Designing a minibinder against the chaperone SycN

How does a small helical protein grip a surface that is partly oily and partly polar? Burying hydrophobic side chains pays only if their shapes fit, and a polar group pulled out of water needs a new partner. This site on SycN, a type III secretion chaperone from Succinatimonas, poses both problems across helix, strand and loop.

The target sequence: MIDREINELESRWGVSFSSFSKENPLSFRWNGLDYCLESSKGEEEFLIMSLSFPVASYDKHTLMMFLSECSVFNRHSIEFSVGFAKDRIMLLTKLSSDISAMDIENSVLNLKTIYDKVINGE

The 63-residue starting binder: MSEAKKLFLEAAIELGKKYKKKAEENPDYYDDYMSDYYRLLDYVKKIEDEGKEAEKIFLEEVN

This is the structural model for those sequences.
């Protein structure tokens, strides 16, 4: 159950989250970046983890690097996509609704790694 | 459209041109490059409030 896994994350991270549901995404900030865990809105049930940041901080070349990072020719430990909303770039990954707390934590770390690769040239 | 939306669209257009050109130049990888092209188009179509206009501009500039 996702509720049990969220409770485990609270214990492991020493934090208290608001109730997570289809109407209540889980938002948090880590190392200056905004993360959001939310449920899919359509008929298919899955979760979305996203990392977002303002686009005004970057030039066209940097945006092109983010857009190209999910190319079919690139290899990453996770499959992800790029989104744009509220003048923010979003890195998104789809998660099974059966996901564990460890998998949620790993998704946060994997998205950060992708972000760092682009920003730091790593 | 906002400066941020313009910058995002401009980046997508430049990459879209590159992927279409590479698809034409590399028949063995045509489907892969076109997959990347259509992925960009999908992102452009989802630009908040501007998706239809952005799609129009993208298609005109890239094709």
């Amino acid at each position: 159950m996702i509720d049990r896994e969220i409770n485990e994350l609270e214990s492991r991270w020493g934090v208290s989250f608001s109730s997570f549901s289809k109407e209540n995404p889980l938002s948090f900030r880590w190392n200056g970046l905004d993360y959001c865990l939310e449920s899919s809105k359509g008929e298919e049930e899955f979760l979305i983890m996203s990392l977002s940041f303002p686009v005004a901080s970057y030039d066209k070349h940097t945006l092109m690097m983010f857009l190209s990072e999910c190319s079919v020719f690139n290899r990453h430990s996770i499959e992800f996509s790029v989104g744009f909303a509220k003048d923010r770039i979003m890195l998104l990954t789809k998660l099974s609704s059966d996901i564990s707390a460890m998998d949620i934590e790993n998704s946060v770390l994997n998205l950060k790694t992708i972000y760092d690769k682009v920003i730091n040239g790593e | 459209m906002s400066e941020a939306k313009k910058l995002f669209l401009e980046a997508a257009i430049e990459l879209g041109k590159k992927y279409k050109k590479k698809a034409e130049e590399n028949p063995d990888y045509y489907d892969d490059y076109m997959s990347d092209y259509y992925r960009l188009l999908d992102y452009v179509k989802k630009i908040e409030d501007e998706g239809k206009e952005a799609e129009k501009i993208f298609l005109e500039e890239v094709n």

Structures and outcomes here are computed rather than measured, with each effect resting on a prediction model's assessment of the interface. Every step mutates the binder and is compared with the current lead, the best design up to that point.

1. What do Lys5→Glu and Tyr33→Lys do? Result: computed binding is about unchanged, and the lead stays. Glu5, in the binder's first helix, still touches target Phe84 but sits near the like-charged Asp87. Lys33, in the second helix, gives up tyrosine's packing on target Phe73 and approaches Arg75. Contacts gained elsewhere may offset these apparent drawbacks.

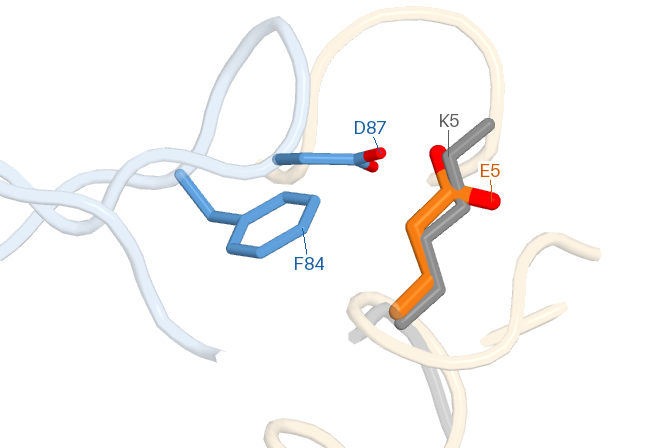
Lys5→Glu beside target Phe84 and Asp87, with the old side chain gray, the new one orange and target residues blue. The close-ups each come from a single predicted structure, whose polar contacts are dashed; the text follows the consensus of the predictions, so the two can differ.

2. How about Tyr43→Phe with Lys46→Arg? Result: a predicted gain, making this the current lead. Losing the hydroxyl removes a hydrogen bond to the backbone of target Val82, and the Leu67 contact goes too, but the ring stays against Cys70, Ser81 and Val82. Arg46, like lysine, only grazes target Phe84. The hydroxyl looks dispensable, though neither mutation can claim the gain alone.

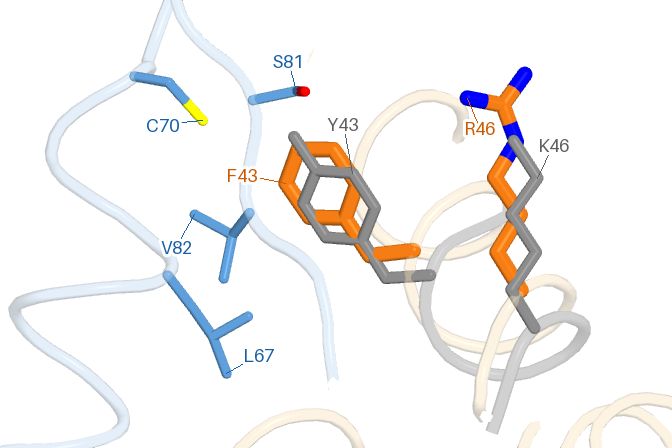
Tyr43→Phe and Lys46→Arg with target Leu67, Cys70, Ser81 and Val82.

3. What follows from Ala11→Leu and Phe43→Lys? Result: a large predicted loss, with no reliable bound structure. In the lead, Ala11 lies against target Leu63 and Met64, where leucine may not fit. Lysine also puts a charge where the ring was packing, so either change could be responsible.

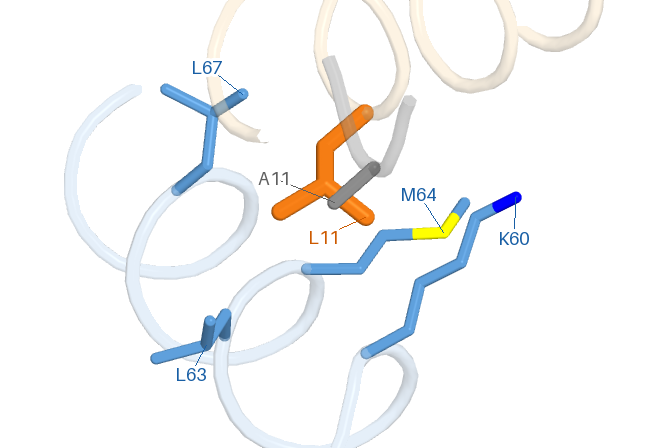
Ala11→Leu with target Lys60, Leu63, Met64 and Leu67.

4. How do Asp32→Ser and Tyr33→Phe fare? Result: the modelled interaction holds about level, so neither is kept. Both second-helix residues still touch target Phe73, although the shorter serine no longer reaches Val72. This loop contact seems to need neither the charge at 32 nor the hydroxyl at 33.

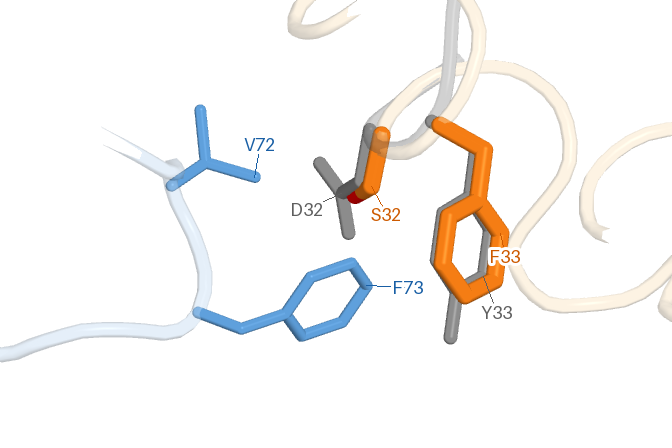
Asp32→Ser and Tyr33→Phe near target Val72 and Phe73.

5. What happens with Ala11→Trp and Ala12→Ile? Result: the pair is strongly disfavored by the calculation, which cannot place the binder confidently. The lead's Ala11 meets the target helix at Leu63, while Ala12 only brushes Leu67. Added bulk on these neighboring positions plausibly holds the two helices apart.

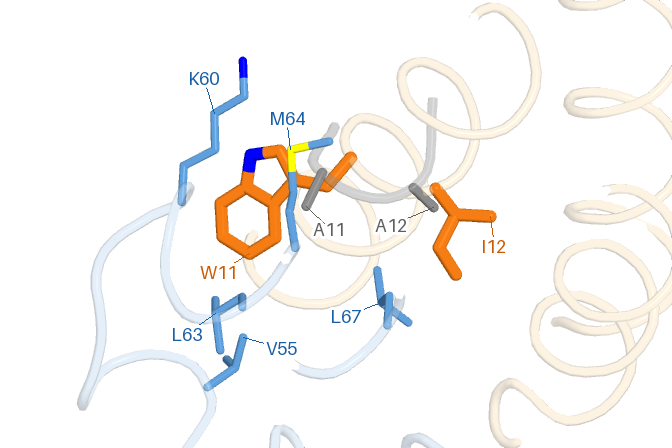
Ala11→Trp and Ala12→Ile with target Val55, Lys60, Leu63, Met64 and Leu67.

6. And Glu14→Tyr with Asp36→Arg? Result: computed binding goes down. Tyr14 keeps the contact with target Met64 but loses glutamate's salt bridge to Lys60. Arg36 still lies against target Ser71 and Val72, without aspartate's hydrogen bonds to the serine and the valine backbone. New hydrogen bonds elsewhere apparently fail to compensate.

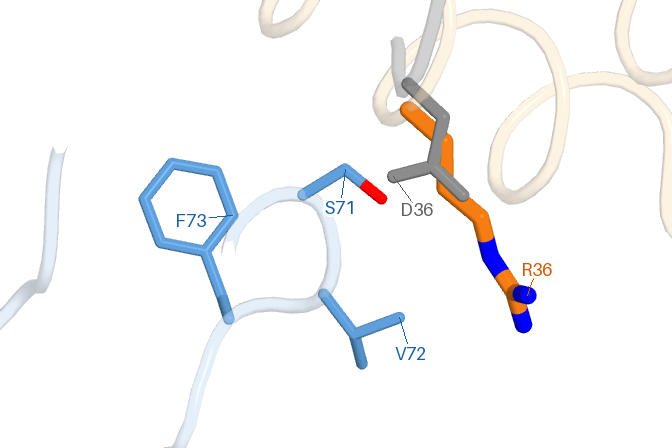
Asp36→Arg beside target Ser71, Val72 and Phe73.

7. What is the effect of Glu10→Thr and Ile47→Met? Result: the design is predicted to bind more tightly and becomes the current lead. Position 10 stays at the fringe of target Lys60, against which binder Glu14 now also packs. Met47, in a loop, rests on target Phe84 as isoleucine did. Its flexible chain may fit the ring better, but the contacts do not settle the cause.

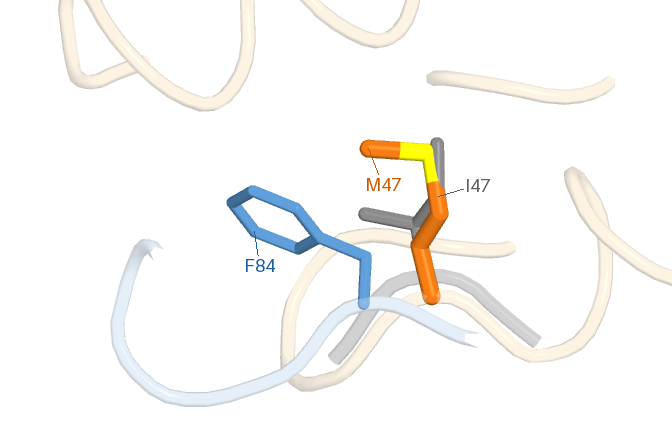
Ile47→Met next to target Phe84.

8. Where do Leu15→Phe and Asp36→Ala take the design? Result: the modelled interaction gets much weaker, and no dependable pose emerges. The lead's Leu15 fits against target Leu67 and Ser68, where a rigid ring could be awkward. Alanine, meanwhile, cannot make Asp36's hydrogen bonds to the target loop.

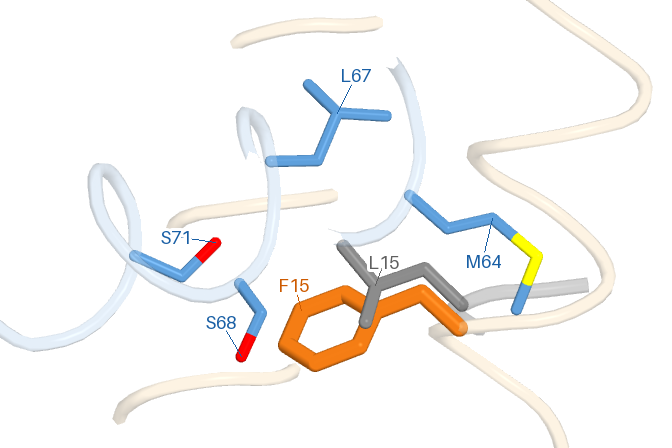
Leu15→Phe with target Met64, Leu67, Ser68 and Ser71.

9. What about Leu7→Phe and Ala11→Gln? Result: computed binding falls sharply, leaving the binder's placement uncertain. In the lead, Leu7 contacts target Val55, Lys60 and Leu63, and Ala11 shares Leu63. Both replacements are larger, and glutamine brings a polar amide to an oily surface. Crowding would fit the earlier changes at 11.

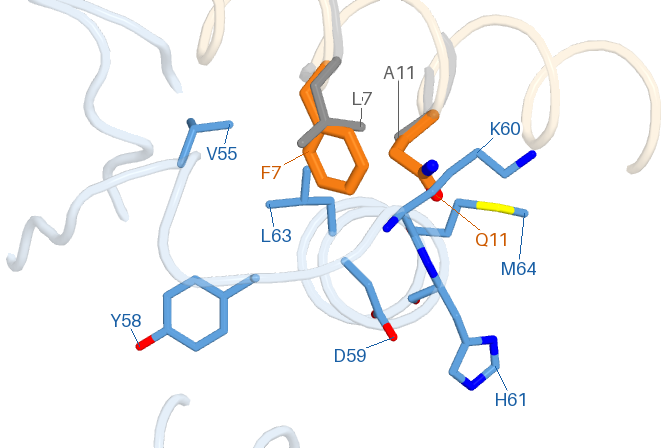
Leu7→Phe and Ala11→Gln overlaid on the lead's pose, near target Val55, Lys60, Leu63 and Met64.

10. How does the binder respond to Lys5→Leu and Glu48→Val? Result: it is predicted to bind more weakly. Leu5 keeps lysine's contact with target Phe84. Glu48 had packed on target Ala85 and hydrogen-bonded to the backbones of Phe84 and Lys86, whereas Val48 makes no lasting contact. Since even the backbone-to-backbone bond disappears, branched valine may reshape this binder loop.

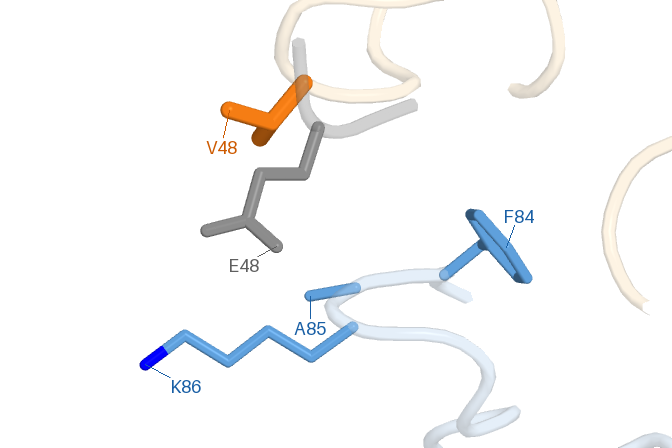
Glu48→Val with target Phe84, Ala85 and Lys86.

11. What comes of Asp36→Ala with Phe43→Asp? Result: a large predicted loss. Ala36 forfeits the hydrogen bonds and only skims target Ser71 and Phe73. Asp43 still touches target Val82 but loses Cys70 and Ser81. The binder's Arg39 and Arg46 find new hydrogen bonds to the target backbone, apparently a poor trade for the lost bonds and ring packing.

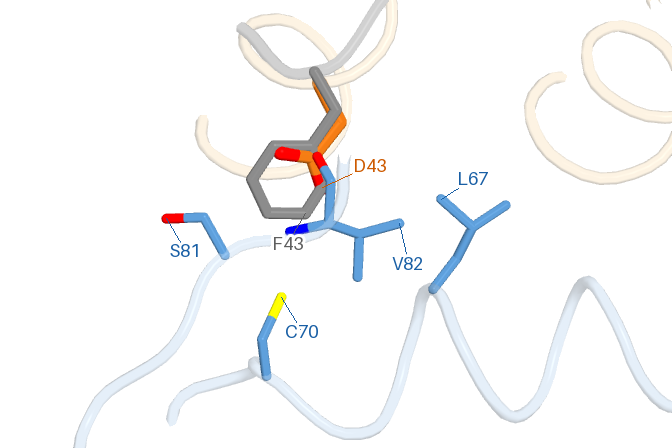
Phe43→Asp with target Leu67, Cys70, Ser81 and Val82.

12. What do Ala4→Phe and Ala11→Trp bring? Result: the calculation heavily disfavors them and finds no convincing complex. The lead's Ala4 sits against target Val55 and Asp87, two helical turns before Ala11 meets Leu63. Large rings on this face probably prevent the helix from approaching closely.

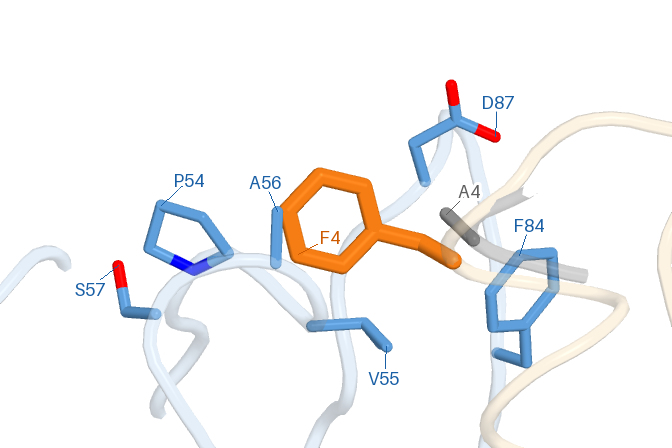
Ala4→Phe overlaid on the lead's pose, near target Val55, Ala56, Phe84 and Asp87.

13. How does Ala4→Leu combine with Phe8→Lys? Result: predicted binding drops steeply, with no trustworthy pose. In the lead, Phe8 nestles among target Leu67, Val82, Phe84 and Ile89, bridging helix and strands. A charged lysine there would probably be costly to bury, though leucine at 4 may also crowd the site.

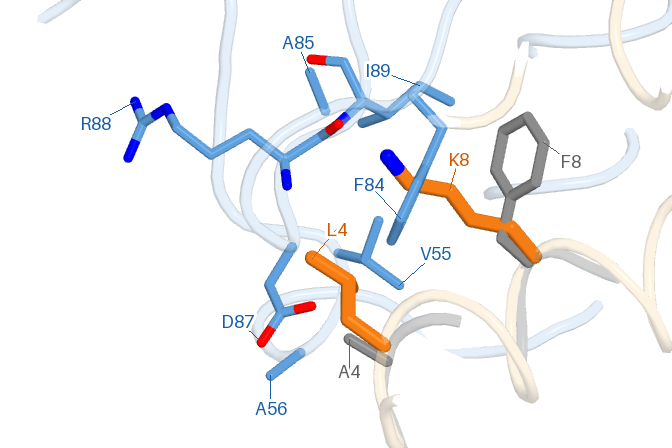
Phe8→Lys and Ala4→Leu overlaid on the lead's pose, near target Val55, Phe84, Asp87 and Ile89.

14. What changes with Lys5→Ser and Thr10→Asp? Result: computed binding goes up, and this becomes the current lead. Ser5 retains the contact with target Phe84, and Asp10 remains on the margin of Lys60. Elsewhere, binder Glu48 gains a salt bridge to target Lys86 and Phe8 reaches Gly83, while Leu7 leaves Lys60 and Leu63. The benefit may come from this resettling rather than a new direct contact.

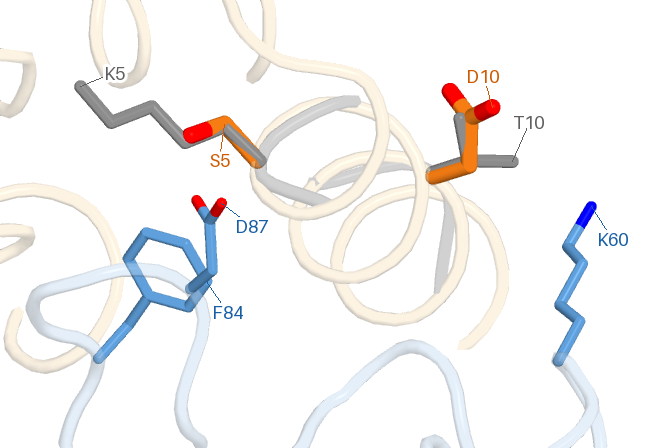
Lys5→Ser and Thr10→Asp with target Lys60, Phe84 and Asp87.

15. What do Ala12→Gly and Asp36→Glu yield? Result: the modelled interaction gets weaker. Glu36 preserves the charge and the hydrogen bond to target Val72's backbone, but loses the bond to Ser71, suggesting that length matters. Gly12 stays marginal to target Leu67, and glycine may also destabilize the binder's helix.

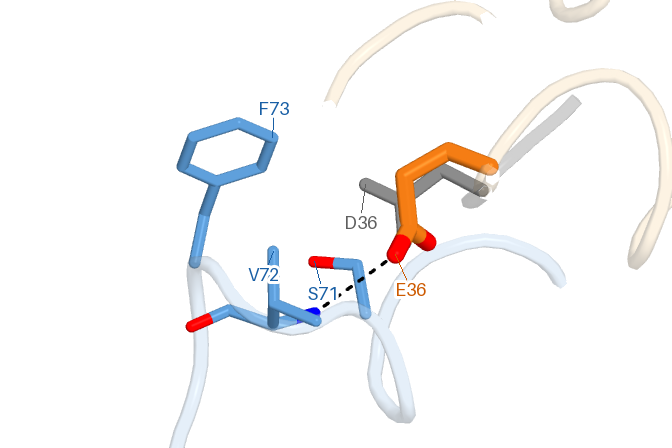
Asp36→Glu beside target Ser71, Val72 and Phe73.

16. How about Ser5→Pro and Asp36→Val? Result: the design is predicted to bind far more weakly. Val36 touches target Ser71 but cannot hydrogen-bond to the loop as aspartate did. Pro5 still meets target Phe84, yet nearby binder Ser2 loses its hydrogen bond to Asp87, perhaps because proline disturbs the start of the helix.

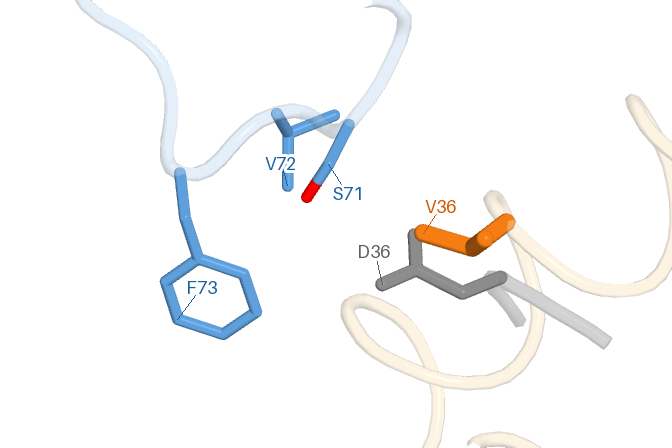
Asp36→Val beside target Ser71, Val72 and Phe73.

17. What is the outcome of Leu7→Glu and Tyr19→Phe? Result: a large predicted loss. Glu7 trades leucine's contact with target Val55 for one with Leu63, placing a charge against a hydrocarbon side chain. Phe19 loses tyrosine's faint contacts with target Leu67, Ser68 and Ser71. Binder Phe8 also slips off Val82 and Gly83, so the damage may extend beyond the mutated positions.

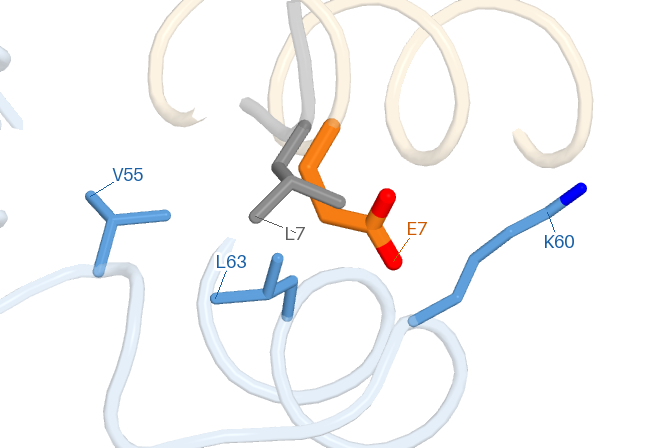
Leu7→Glu with target Val55, Lys60 and Leu63.

The best design overall comes from step 14, carrying Ser5, Asp10, Phe43, Arg46 and Met47. It is predicted to bind far more tightly than the starting binder, with a confidently modelled interface.

The final sequence: MSEASKLFLDAAIELGKKYKKKAEENPDYYDDYMSDYYRLLDFVKRMEDEGKEAEKIFLEEVN

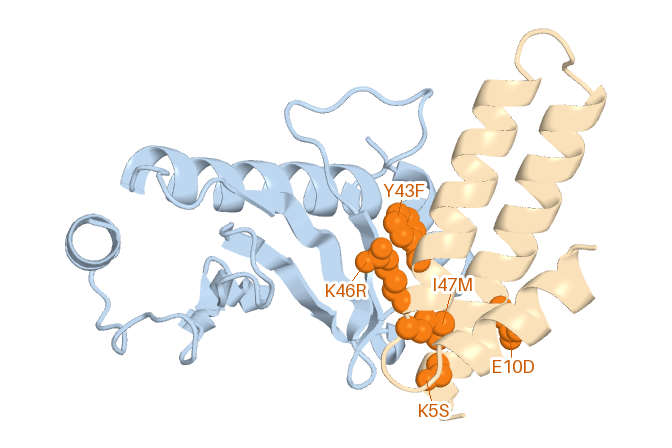
The final complex, with the target pale blue, the binder pale orange and side chains that differ from the start as orange spheres.

What does this target want? Because the mutations come in pairs, preferences at single positions are inferences. On the binder's first helix, the predictions favor Phe8 in the hydrophobic patch around target Leu67 and Phe84, flanked by leucines at 7 and 15 and small alanines at 4 and 11. On the second helix, they favor an uncharged ring at 43 against target Cys70, Ser81 and Val82, and a short aspartate at 36 to hydrogen-bond with Ser71 and the Val72 backbone. In the loop that follows, Met47 suits target Phe84.

Around these, the favored design pairs binder Glu14 with target Lys60, Glu48 with Lys86 and Ser2 with Asp87. Binder positions 5, 10, 32 and 33 accept some variation. The predictions argue against bulk at 4 or 11, charge at 7, 8 or 43, and replacing Asp36 or Glu48 with side chains that lose their hydrogen bonds.